# Mutating a minibinder against UPF0213 protein PC1_0597

The target is UPF0213 protein PC1_0597 from *Pectobacterium carotovorum* subsp. *carotovorum*.

Target sequence: MTEHIEHPQWYLYILRTITGALYTGITTDVSRRLNQHQTGKGAKALRGKGELTLVFHCLAGDRSNALKLEYRIKQLSKNQKERLVQDQPQTLCISDTMY

Starting binder: DNVTEKGAEQTVTIDADESLRRVLRAVLRNLRRAVRRGKRRLIIDLDADGGTSRRRINRVFDRAERLIRRFLRERRPNLTVQLNILLESPDKNQ

Modelled complex:
Amino acid sequence: MTEHIEHPQWYLYILRTITGALYTGITTDVSRRLNQHQTGKGAKALRGKGELTLVFHCLAGDRSNALKLEYRIKQLSKNQKERLVQDQPQTLCISDTMY
Amino acid sequence: DNVTEKGAEQTVTIDADESLRRVLRAVLRNLRRAVRRGKRRLIIDLDADGGTSRRRINRVFDRAERLIRRFLRERRPNLTVQLNILLESPDKNQ
Repeated sequence: MTEHIEHPQWYLYILRTITGALYTGITTDVSRRLNQHQTGKGAKALRGKGELTLVFHCLAGDRSNALKLEYRIKQLSKNQKERLVQDQPQTLCISDTMY
Repeated sequence: DNVTEKGAEQTVTIDADESLRRVLRAVLRNLRRAVRRGKRRLIIDLDADGGTSRRRINRVFDRAERLIRRFLRERRPNLTVQLNILLESPDKNQ
């Protein structure tokens, strides 16, 4: 047992760019991750995309669940993602029939 | 490595799409740096392309975590480490 390694919960989140594009990501600290993006220290894919807005986040459990959920959510169409953002569900199901 | 220091905290972003050997070297380098600089917390962000497979991401993460656990057990530094994945995937174009 290592008391020196943190084992936080994982979250799935969705960011919107100034052009309206949506990006789906996972992290253990949504606020810190958003700040990294806003200060140019974020993901390679989001550099140069301008101001980013957090439009959705939810608990995703452990890393395995978060990765599975991210995979599922990134397969959604833009319209399906916009509906998810509008609905603001508290949890997401990994099944094929969920967001 | 992209390193940011803020008080007793150090944050590093490591390209997870490089060879596993290079990733683990970067992790070890930054563990040593954090200890040398007297940091109390090190945040390691593994930056993966949205197209990187889940299997690859898990492998890199598990190997990095194992390295970190070994380092902390052997050196017993006054350091807490958090290991993250940076993964963002764009919309499909309409």

All structures and mutation effects here come from computational predictions, not measurements.

## Trial 1: N2S and R73S

What are the binder mutations N2S and R73S likely to do to binding? Likely enhance it.

Neither original residue touches the target consistently. Now S2, in strand 1, grazes target K41, and S73, in helix 2, rests against target M1. Strand 4 also gains packing against target G25, T27 and R63. Neither mutation can be credited alone, and both pass into the incumbent, the best design so far.

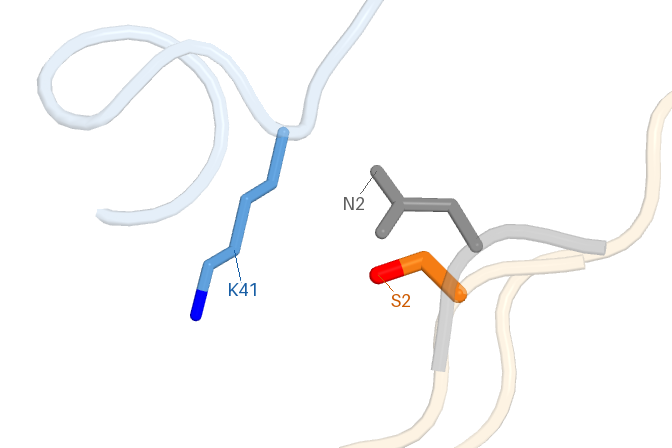
N2S beside target K41, with the old side chain gray, the new one orange and the target blue. In every panel, a dashed line is a polar contact in that particular model; the text counts only contacts that most of the models share.

## Trial 2: F61E

What does F61E do to predicted affinity? Lowers it sharply.

F61, in helix 2, lies against target R63. With glutamate, the binder cannot be placed reliably. Although an acid could pair with arginine, the broad aromatic surface probably matters more.

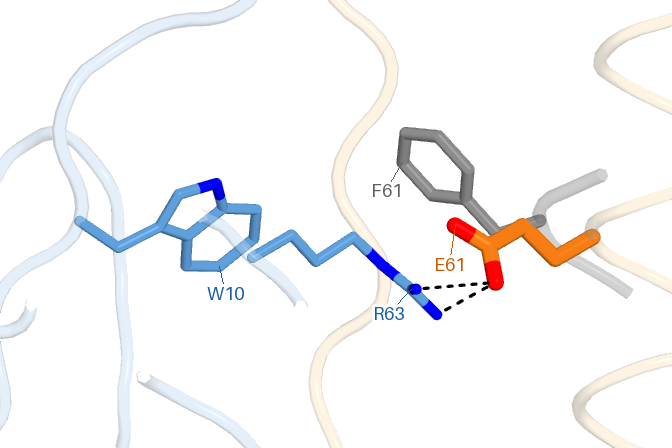
F61E with target W10 and R63.

## Trial 3: E88D

Is E88D expected to reduce binding? Yes, greatly.

From strand 4, E88 hydrogen-bonds to target Y13 and H37 and forms a salt bridge with R33. Aspartate keeps these links but trades packing against target Y13, G25, H37 and L46 for A43. Glutamate's extra carbon apparently provides a fit that charge alone cannot.

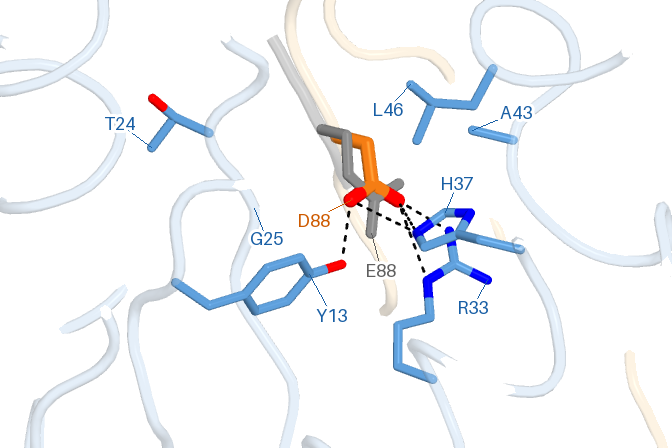
E88D among target Y13, R33, H37, A43 and L46.

## Trial 4: D47H

What is D47H likely to do to binding? Likely diminish it severely.

The incumbent's D47, in strand 3, forms a salt bridge with target R33. Histidine, usually neutral, yields no dependable model of the complex, plausibly because that attraction disappears.

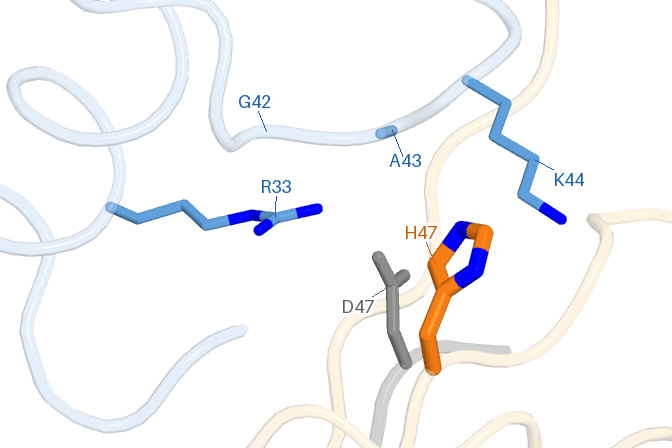
D47H near target R33, A43 and K44.

## Trial 5: R41E and I43L

What do R41E and I43L do to computed affinity? Lower it steeply.

In strand 3, L43 meets target R32 more fully than isoleucine does, but E41 loses arginine's salt bridge to target E6. Binder E88 also loses some packing. The charge reversal is a reasonable suspect, though it is not tested alone.

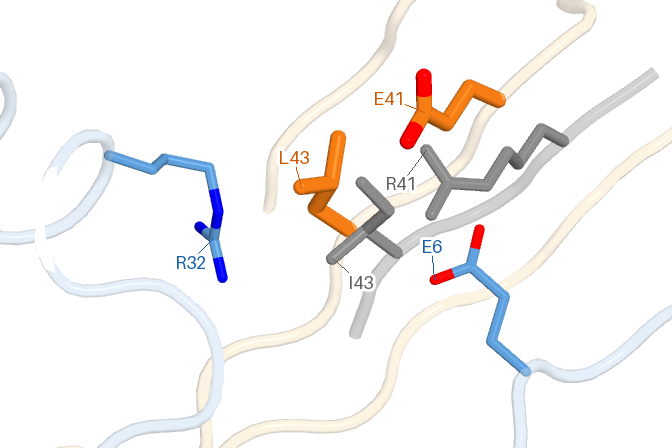
R41E and I43L with target E6 and R32.

## Trial 6: D47W

Does D47W reduce modelled binding? Yes, substantially.

Tryptophan lies against target A43 and K44 but gives up the salt bridge to R33. As with histidine, a ring seems a poor replacement for this negative charge.

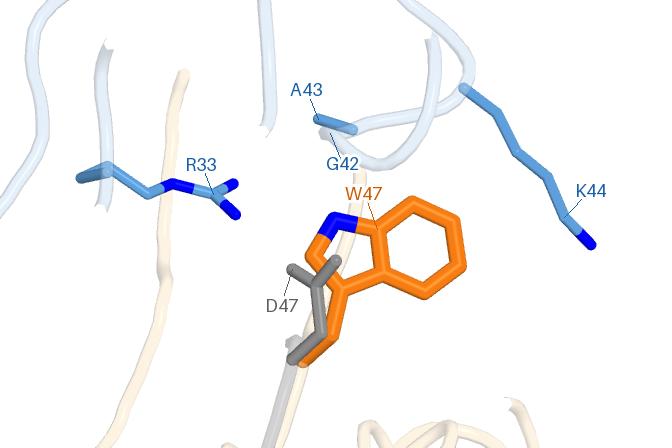
D47W near target R33, A43 and K44.

## Trial 7: V81S

How is V81S likely to affect binding? It likely diminishes it greatly.

V81, in strand 4, pairs its backbone with target H4 and E6. Serine only brushes H4, and the binder shifts, losing the salt bridges from D45 to target R32 and from D47 to target R33. Valine's preference for strands may hold the backbone in position.

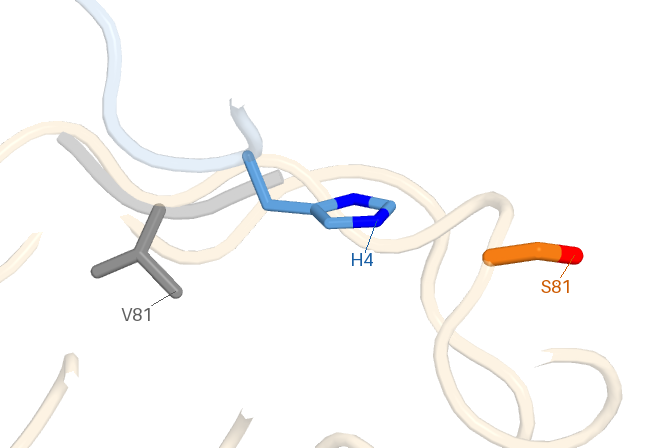
V81S beside target H4, with the old binder overlaid on the new pose.

## Trial 8: S73R and K92E

What do S73R and K92E do to predicted affinity? Lower it.

Restoring R73 exchanges packing against target M1 for a glancing contact with E3. In the binder's tail, K92 hydrogen-bonds to the backbone of target Q75, whereas E92 merely skims target L76, S77, K78 and K81. The strand 4 packing gained in trial 1 also disappears. Either mutation could be responsible.

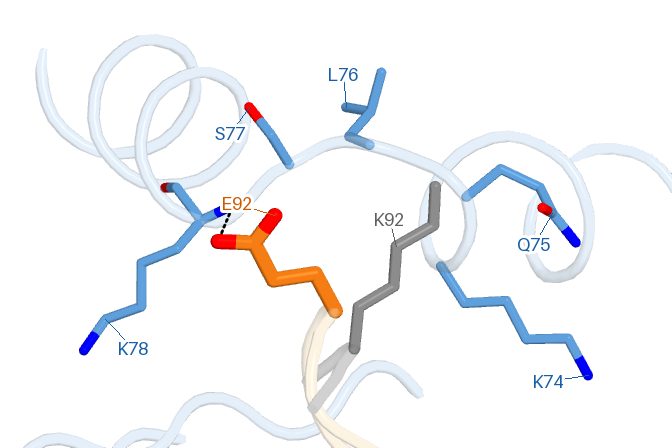
K92E alongside target Q75, L76, S77 and K78.

## Trial 9: D45I

Is D45I predicted to reduce binding? Yes, drastically.

D45, in strand 3, makes a salt bridge with target R32 and a hydrogen bond with Q36. Isoleucine's side chain can make neither, which may explain why no convincing bound arrangement emerges.

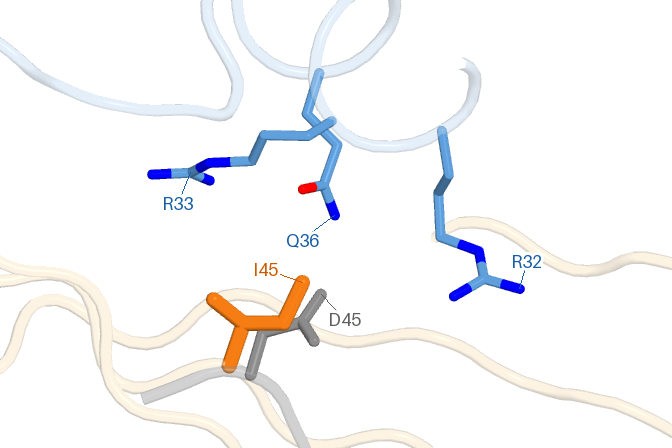
D45I with target R32, R33 and Q36.

## Trial 10: L87T

What is L87T likely to do to binding? Likely diminish it considerably.

L87, in strand 4, pairs its backbone with target I26 and nestles against I26 and E70. Threonine replaces these contacts with a hydrogen bond to E70, while binder S89 loses its own bond to that residue. The site appears to favor a larger, nonpolar side chain.

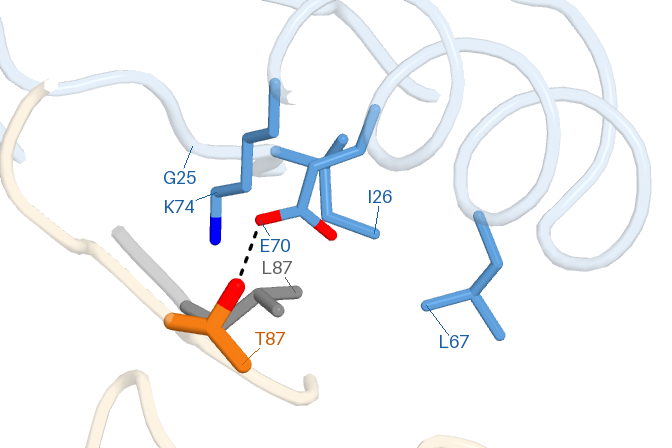
L87T among target I26, E70 and K74.

## Trial 11: D91A

What does D91A do to modelled affinity? Raises it.

This loop residue gives up a salt bridge to target K81, yet alanine keeps the backbone pairing with target L22 and sits against K78 and K81. Binder Q94 gains contacts with target L22 and K78. Local fit may outweigh the charge pair. D91A joins the incumbent.

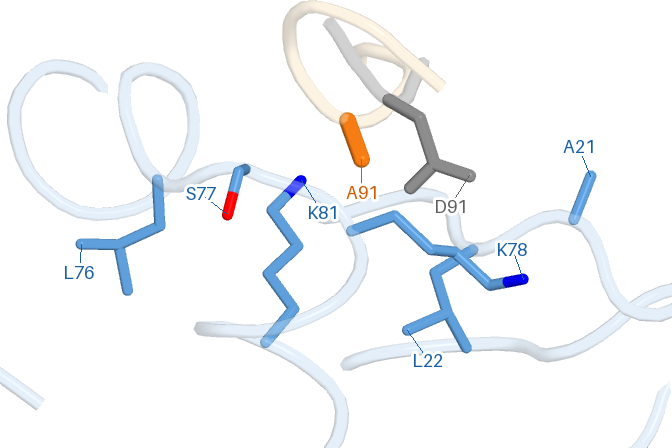
D91A with target L22, K78 and K81.

## Trial 12: F61Q

Does F61Q reduce predicted binding? Yes, by a wide margin.

Glutamine still lies against target R63, but binder N58 loses its hydrogen bond to that arginine. With both neutral and acidic replacements faring badly, the ring probably supports this region in a way flexible polar chains do not.

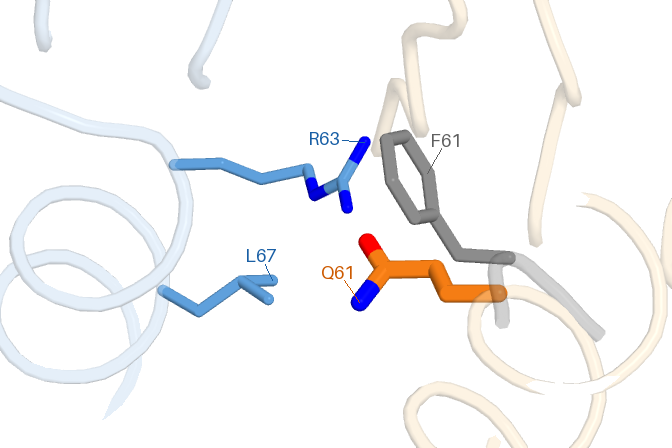
F61Q near target R63 and L67.

## Trial 13: L72G

What is the likely effect of L72G on binding? A large decrease.

L72, in helix 2, leans on target H4, which glycine hardly reaches. Removing the side chain sacrifices packing, and glycine's flexibility may also loosen the helix.

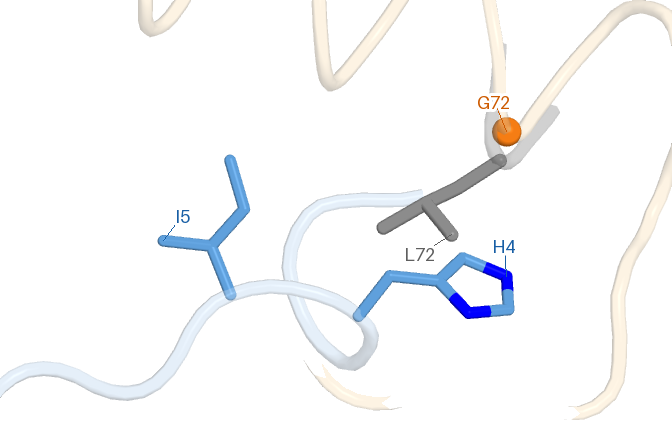
L72G with target H4 and I5.

## Trial 14: Q82E

What does Q82E do to computed affinity? Lowers it.

Q82, in strand 4, touches target E6 and P8 and hydrogen-bonds to T28. Glutamate keeps the P8 and T28 contacts and adds a salt bridge to target R32, but brings negative charge close to E6. That repulsion plausibly outweighs the gain.

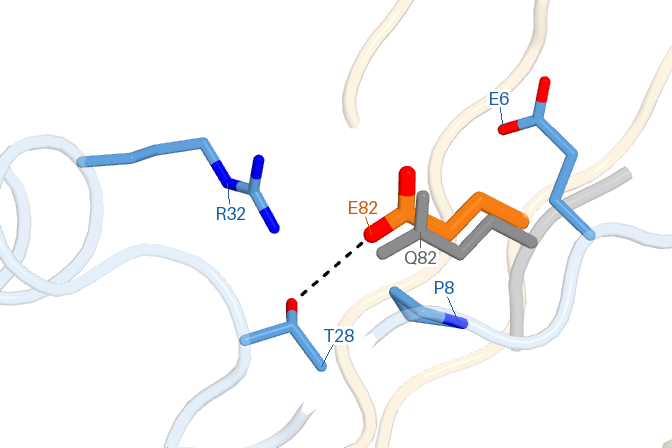
Q82E among target E6, P8, T28 and R32.

## Trial 15: N84A

Is N84A expected to reduce binding? No, predicted binding increases.

This strand 4 position exchanges a hydrogen bond to target T28 for packing against W10. Binder T4 and Q82 gain hydrogen bonds to target K41 and E6, respectively, and binder I43 settles against target R32. A smaller side chain may let the surfaces fit better. N84A joins the incumbent.

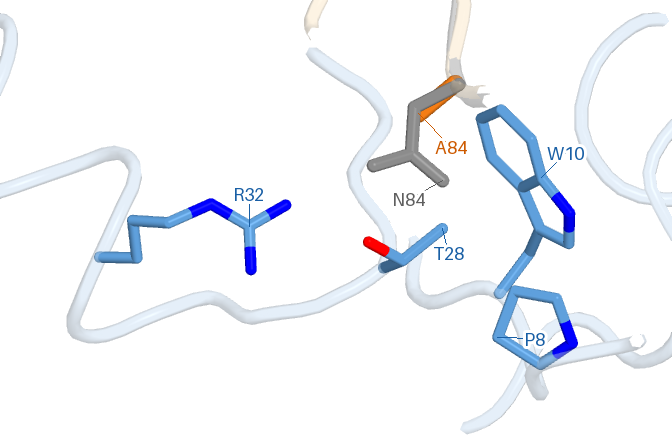
N84A with target W10, T28 and R32.

## Trial 16: S2D and A84I

What are S2D and A84I likely to do to binding? Likely diminish it sharply.

D2, like serine, only grazes target K41. I84 touches target T28 as well as W10, but binder T4, I43 and L72 lose contact with target K41, R32 and I5, respectively. Isoleucine may crowd the interface, although S2D could also contribute.

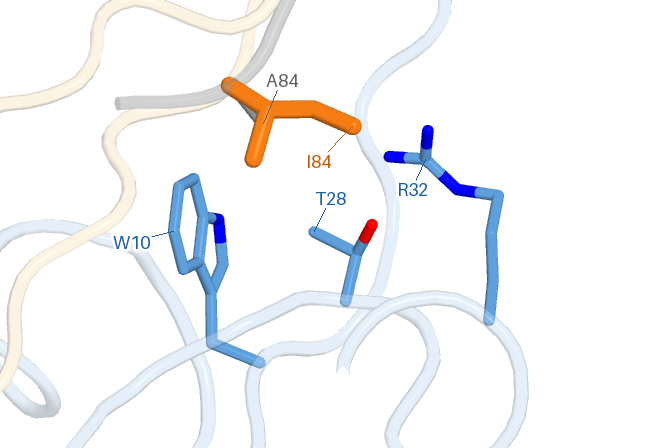
A84I with target W10, T28 and R32.

## The design carrying N2S, R73S, N84A and D91A

The best design overall has a confidently modelled interface and is predicted to bind far better than the starting binder.

Final binder: DSVTEKGAEQTVTIDADESLRRVLRAVLRNLRRAVRRGKRRLIIDLDADGGTSRRRINRVFDRAERLIRRFLSERRPNLTVQLAILLESPAKNQ

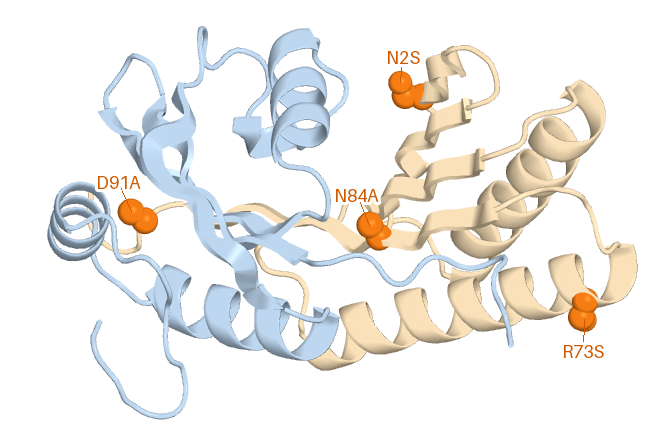
The final complex, with the target pale blue, the binder pale orange and side chains that differ from the start as orange spheres.

## What this target wants

The predictions favor a binder whose strand 4 and following loop pair with the target's backbone through positions 81, 87, 89 and 91. Along this stretch they prefer nonpolar V81 and L87, neutral Q82, small alanines at 84 and 91, and the full reach of E88.

On strand 3, they favor acidic D45 and D47 facing target R32 and R33, and possibly basic R41 facing target E6. On helix 2, they favor aromatic F61 against target R63 and hydrophobic L72 against target H4 and I5. The binder's serines at 2 and 73 are supported only as a pair.

The models argue against removing the strand 3 acids, shortening E88, swapping hydrophobic anchors for polar residues or glycine, placing negative charge near target E6 and, less certainly, adding bulk at binder position 84.